Edits to a minibinder against a DUF2249 protein

The target is a DUF2249 domain-containing protein from Burkholderiales.

Target sequence: MKQTVPSIQLDLRMLAPRERHPLIFSAFGELDIGQRLELISDHDPHLLRSHFQIERPGQFAWDDVERGPHTWRVAITKVAAAADTIASAGYCCGGGCGGGA

Starting binder: SRRLILRLNLKDGYTLEAYYDKDENTLYIEIRRKDGNIVLYLQKVVSEKEIKKKIERFYRRHGKFFGAFELPFKIKLLQ

Here is the predicted structure of the unmutated complex.
Amino acid sequence: MKQTVPSIQLDLRMLAPRERHPLIFSAFGELDIGQRLELISDHDPHLLRSHFQIERPGQFAWDDVERGPHTWRVAITKVAAAADTIASAGYCCGGGCGGGA
Amino acid sequence: SRRLILRLNLKDGYTLEAYYDKDENTLYIEIRRKDGNIVLYLQKVVSEKEIKKKIERFYRRHGKFFGAFELPFKIKLLQ
């Protein structure tokens, strides 16, 4: 049996609530297109999903790997680079769009 | 196969440990709490010459969440 290993895994249960959101988005920013961030939480992260839809529209895919009741595990895959005006930023469509700088 | 190449003590009992596997050209970085649980884990294929630069970028990007506010001006890799 083979396990899928995410490029980044973050265990939110070990973080203060106000630190979670900035670190999650920092980790997502490190992903290349096609890579996954896996989050482990002790509660349903539905507000986080809403924040991703606001902050990263069209850039991610959300997969609920485990849905409680004790542990929520979510895989967030980067599917497109940032779009700043009209989701037409096709310039970063080749897997070489590493971090901004 | 993987070899420990860096260990740093961060704030509040967190540690950063990095491992490199030469056969797979893969860098592993783990941030652990003092109880041993991994809080943040990254793996990435990198060439040996890029290891230090990649660790420094990881530290700069994520270390502040674990009390690491200053960038190390030199990271000392284990031989």

All structures and outcomes here are computed predictions, and none has been tested by experiment.

The first variant is F66K, at a binder helix position that rests against target L15 and L23. It is likely a poorer binder than the start, which remains the working design. No reliable complex is predicted, plausibly because lysine brings a charge to two hydrophobic leucines.

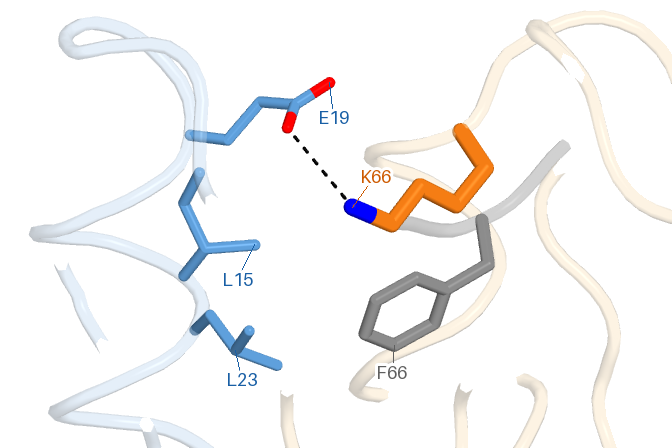
F66K with target L15, E19 and L23, showing the old side chain in gray, the new one in orange and target residues in blue. Only one of the repeated predictions is pictured each time, with dashes for its possible hydrogen bonds; the text follows the consensus of the predictions, so the two can differ.

Next come I5V and Y41R. Binder I5 makes no lasting target contact, while Y41, on the fourth strand, lies against target Q9 and shares a backbone hydrogen bond with it. The variant is predicted to gain affinity and becomes the working design. R41 keeps only the backbone bond, and V5 stays off the target, so the contacts do not explain the gain.

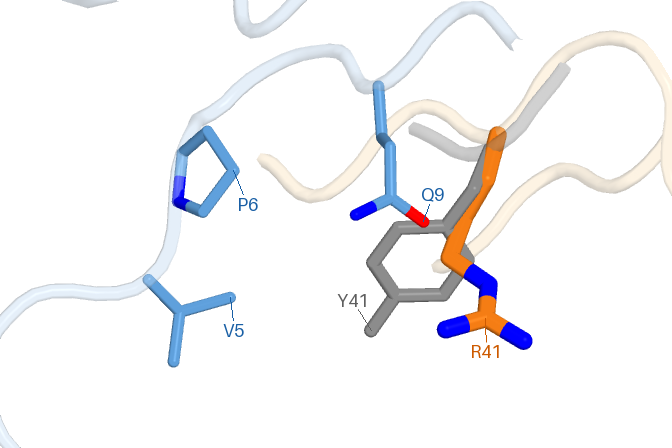
Y41R with target V5, P6 and Q9.

N37E and R61H change a binder loop residue touching target M14 and a helix residue that hydrogen bonds to target S26, meets G29 and forms a salt bridge with E30. Predicted affinity goes down sharply, and the binder's placement becomes uncertain. The shorter, mostly neutral histidine probably cannot replace the salt bridge, though N37E may contribute.

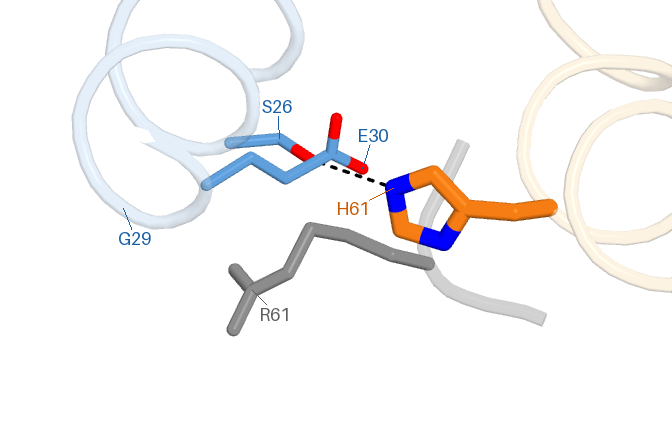
R61H with target S26, G29 and E30.

N37G removes the binder side chain that leans on target M14. The result is likely on par with the working design and is not kept. Glycine only grazes M14, suggesting that this contact is worth little.

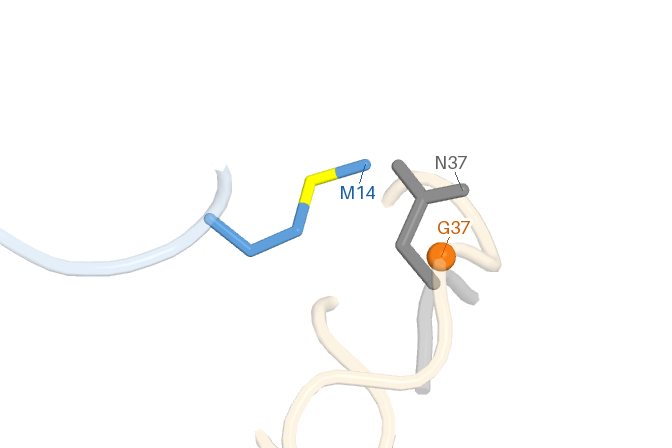
N37G with target M14.

R33F and L40D replace a binder loop residue against target M14 and a strand residue against target L10. The variant is expected to lose much of its affinity, and no dependable binding mode emerges. Burying aspartate beside a leucine is a likely cause, though R33F is not tested separately.

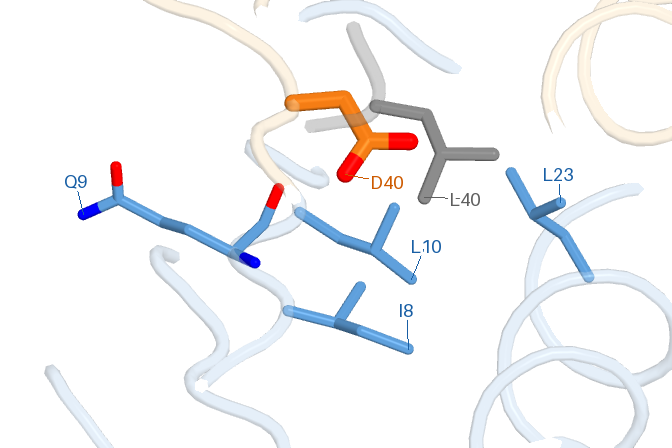
L40D with target I8, Q9, L10 and L23.

F65A trims a binder ring that covers P22, L23 and S26 on the target helix. Modelled affinity goes down. Alanine reaches only L23, so the loss probably reflects the smaller area of helix covered.

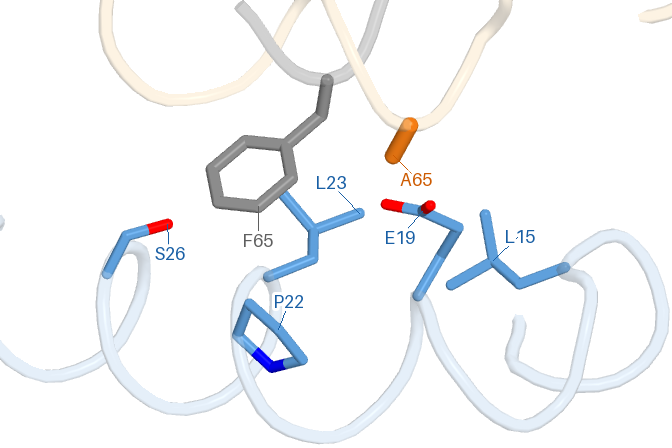
F65A with target L15, E19, P22, L23 and S26.

R33N and F65M alter the binder's loop contact with target M14 and the same ring over target P22, L23 and S26. This is likely a far poorer binder than the working design, with no well-defined position on the target. Flexible methionine may substitute badly for a flat ring, but its effect cannot be separated from that of R33N.

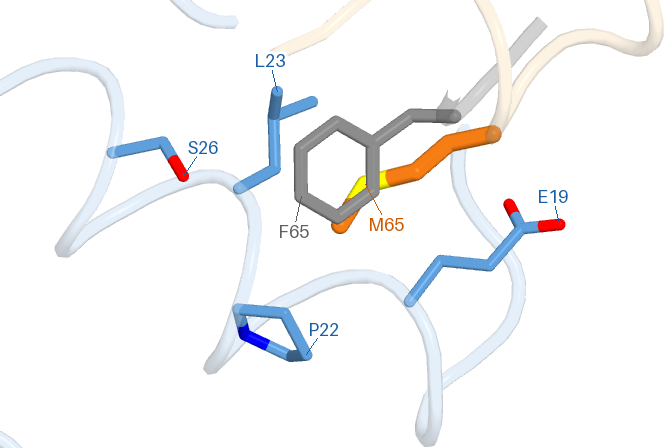
F65M with target E19, P22, L23 and S26.

L6Y and E24T fall in the binder's first strand and a loop, where neither original residue consistently meets the target. The variant is predicted to gain affinity, and both edits enter the working design. The new residues also stay off the interface, leaving the gain unexplained by contacts. An effect on the binder's own fold is possible.

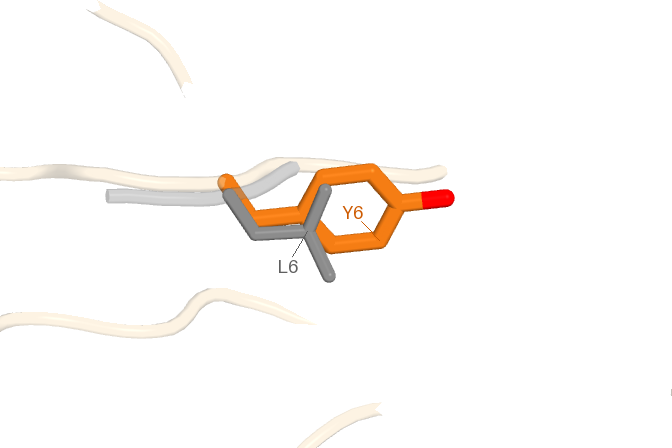
L6Y, with no target residue near enough to draw.

I38V shortens a binder loop residue that brushes target D11, and F65G removes the ring over target P22, L23 and S26. Computed affinity falls steeply, and the complex is no longer predicted with confidence. Glycine offers no side chain and tends to destabilize helices, making it the likelier cause, although I38V may share responsibility.

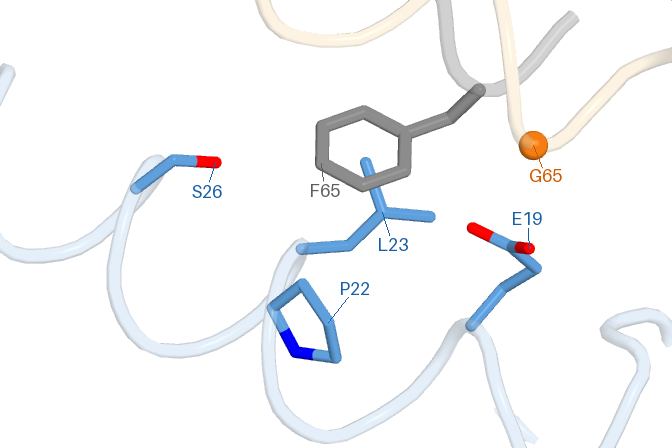
F65G with target E19, P22, L23 and S26.

L40P replaces the binder strand leucine that sits against target L10. It is likely a much poorer binder than the working design and has no trustworthy docked structure. Besides removing the leucine, proline probably distorts the strand between binder V39 and R41, whose backbones bond to target D11 and Q9.

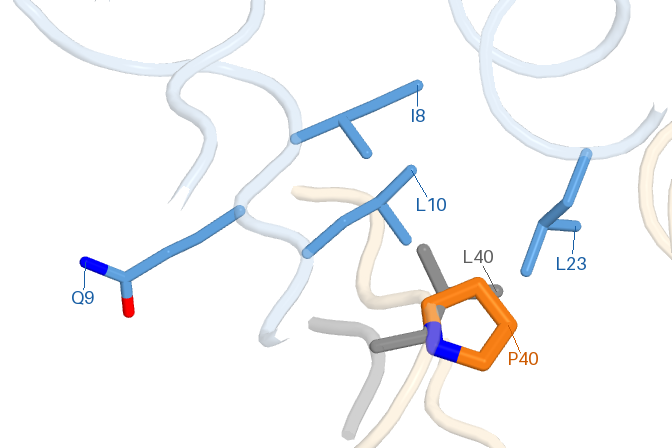
L40P with target I8, Q9, L10 and L23.

V5I and R41Y restore two starting residues. Binder V5 has no regular target partner, and R41 bonds through its backbone to target Q9. The variant is predicted to lose affinity, so V5 and R41 stay. Y41 keeps the bond and packs against Q9 again, and binder R33 regains target M14. The added contacts do not account for the loss, but the result agrees with the earlier preference for the V5 and R41 pair.

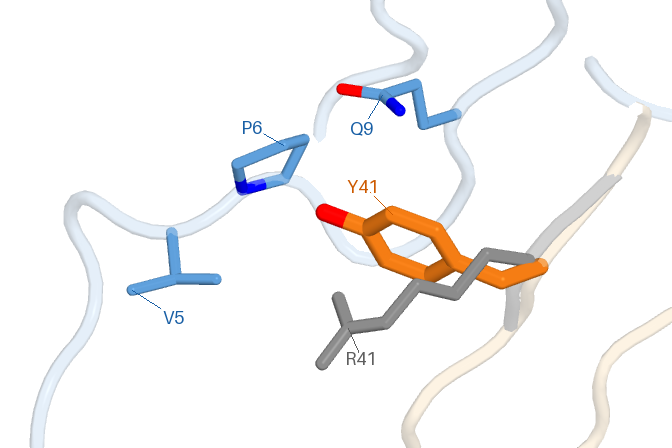
R41Y with target V5, P6 and Q9.

R41E and L42N change neighbors on the binder strand, the first backbone-bonded to target Q9 and the second nestled against target I8 and E30. Expected affinity drops a long way, leaving no convincing bound arrangement. Polar asparagine may suit I8 poorly, and glutamate may be repelled by the site's acidic residues. Either edit could be responsible.

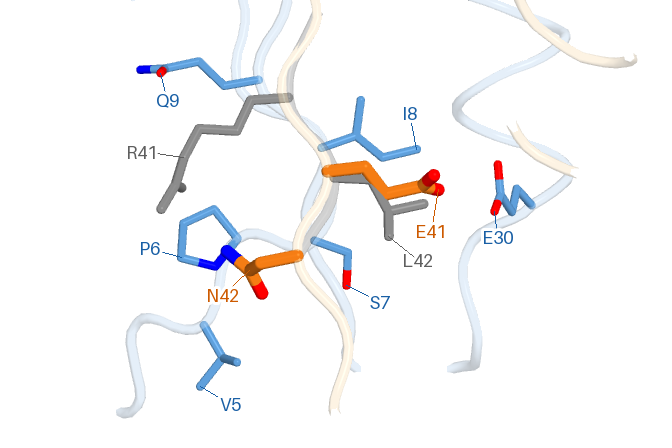
R41E and L42N with target V5, P6, S7, I8, Q9 and E30.

F65E puts an acid in place of the binder ring spanning target P22, L23 and S26. It is likely a poorer binder than the working design. E65 still reaches P22 and L23 but not S26. Binder R61 loses its hydrogen bond to the S26 backbone, while R33 picks up target M14. As with alanine, a broad nonpolar ring seems the better match for this patch.

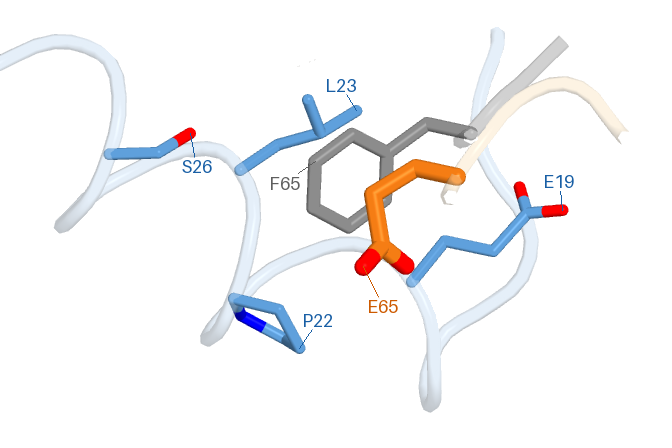
F65E with target E19, P22, L23 and S26.

H62F edits a binder helix residue that contacts target L23, S26, A27 and E30 and hydrogen bonds to S26 and E30. The variant is predicted to gain affinity and becomes the working design. F62 touches the same residues without the hydrogen bonds. Binder K44 and R57 gain salt bridges to target E30, R33 meets target M14, and F66 leaves target L23. Phenylalanine probably fits the nonpolar L23 and A27 better, and it may free E30 to pair with charged partners.

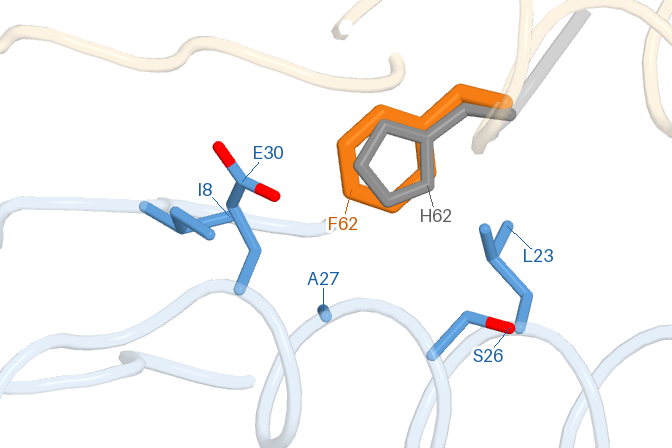
H62F with target I8, L23, S26, A27 and E30.

L40S places a small polar residue where the binder's leucine meets target L10. Predicted affinity goes down heavily, and the binding geometry is uncertain. Serine has neither aspartate's charge nor proline's backbone constraint, so lost hydrophobic packing is the simplest explanation common to all three.

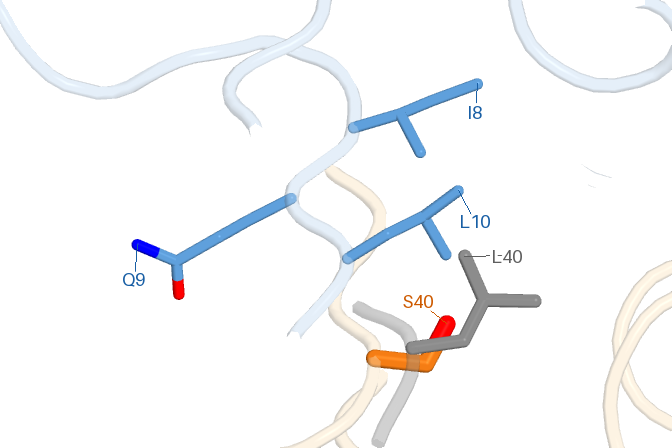
L40S with target I8, Q9 and L10.

F73I changes a binder loop residue with no persistent target contact. It is likely on par with the working design and is not carried forward. Isoleucine does not engage the target either, which may be why little changes.

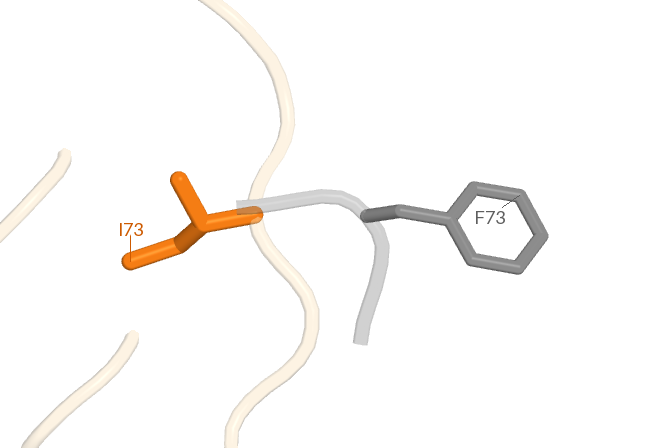
F73I, with no target residue close enough to show.

Y19F and I75V are conservative edits in the binder's second strand and a loop, both outside the interface. Modelled affinity holds steady, and the working design stays as it is. Neither new residue settles against the target, and the fold presumably tolerates both.

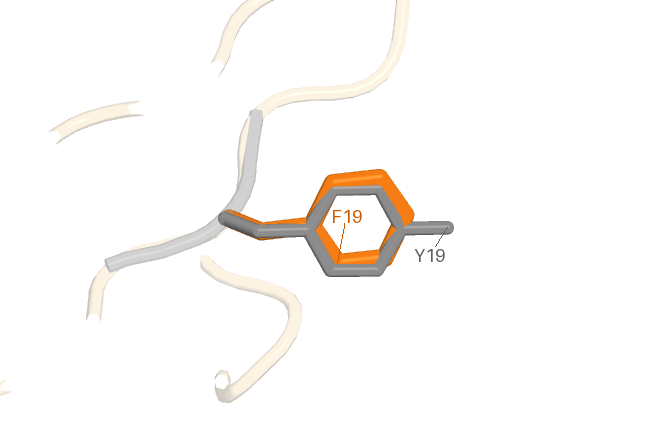
Y19F, with no target residue within drawing range.

The best design overall carries I5V, L6Y, E24T, Y41R and H62F. It has a confidently modelled interface and is predicted to bind far better than the start.

Final binder: SRRLVYRLNLKDGYTLEAYYDKDTNTLYIEIRRKDGNIVLRLQKVVSEKEIKKKIERFYRRFGKFFGAFELPFKIKLLQ

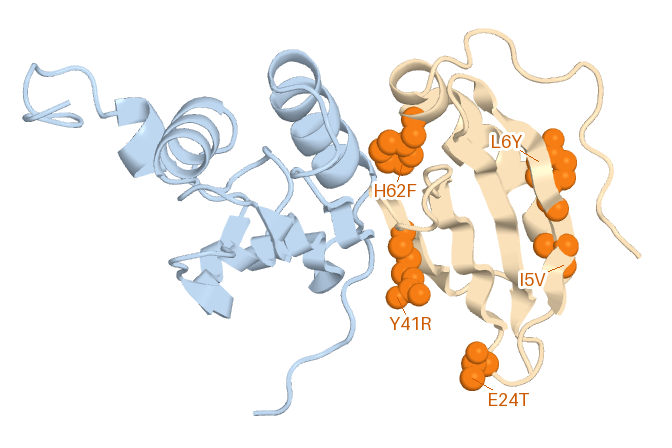
The final complex, with the target in pale blue, the binder in pale orange and side chains that differ from the start as orange spheres.

The predictions favor a binder that pairs a strand with the target's strand and lays a helix against its helix. The backbones of binder V39, R41 and Q43 bond to target D11, Q9 and S7, while hydrophobic V39, L40 and L42 cover target M14 and L15, L10, and I8 respectively. Leucine at binder position 40 has the clearest support, and polar residues or proline there are best avoided.

On the binder helix, the predictions favor phenylalanine at 62 and 65, over target P22, L23, S26 and A27, with positive K44, R57 and R61 from the binder gathered around target E30. They disfavor small or acidic residues at binder position 65 and lysine at 66, although F66 is not among the final contacts. Binder positions 19, 37, 73 and 75 can accept some change. The binder pairs V5 with R41 and Y6 with T24 are worth keeping, though their predicted benefit cannot be traced to a single residue or a new target contact.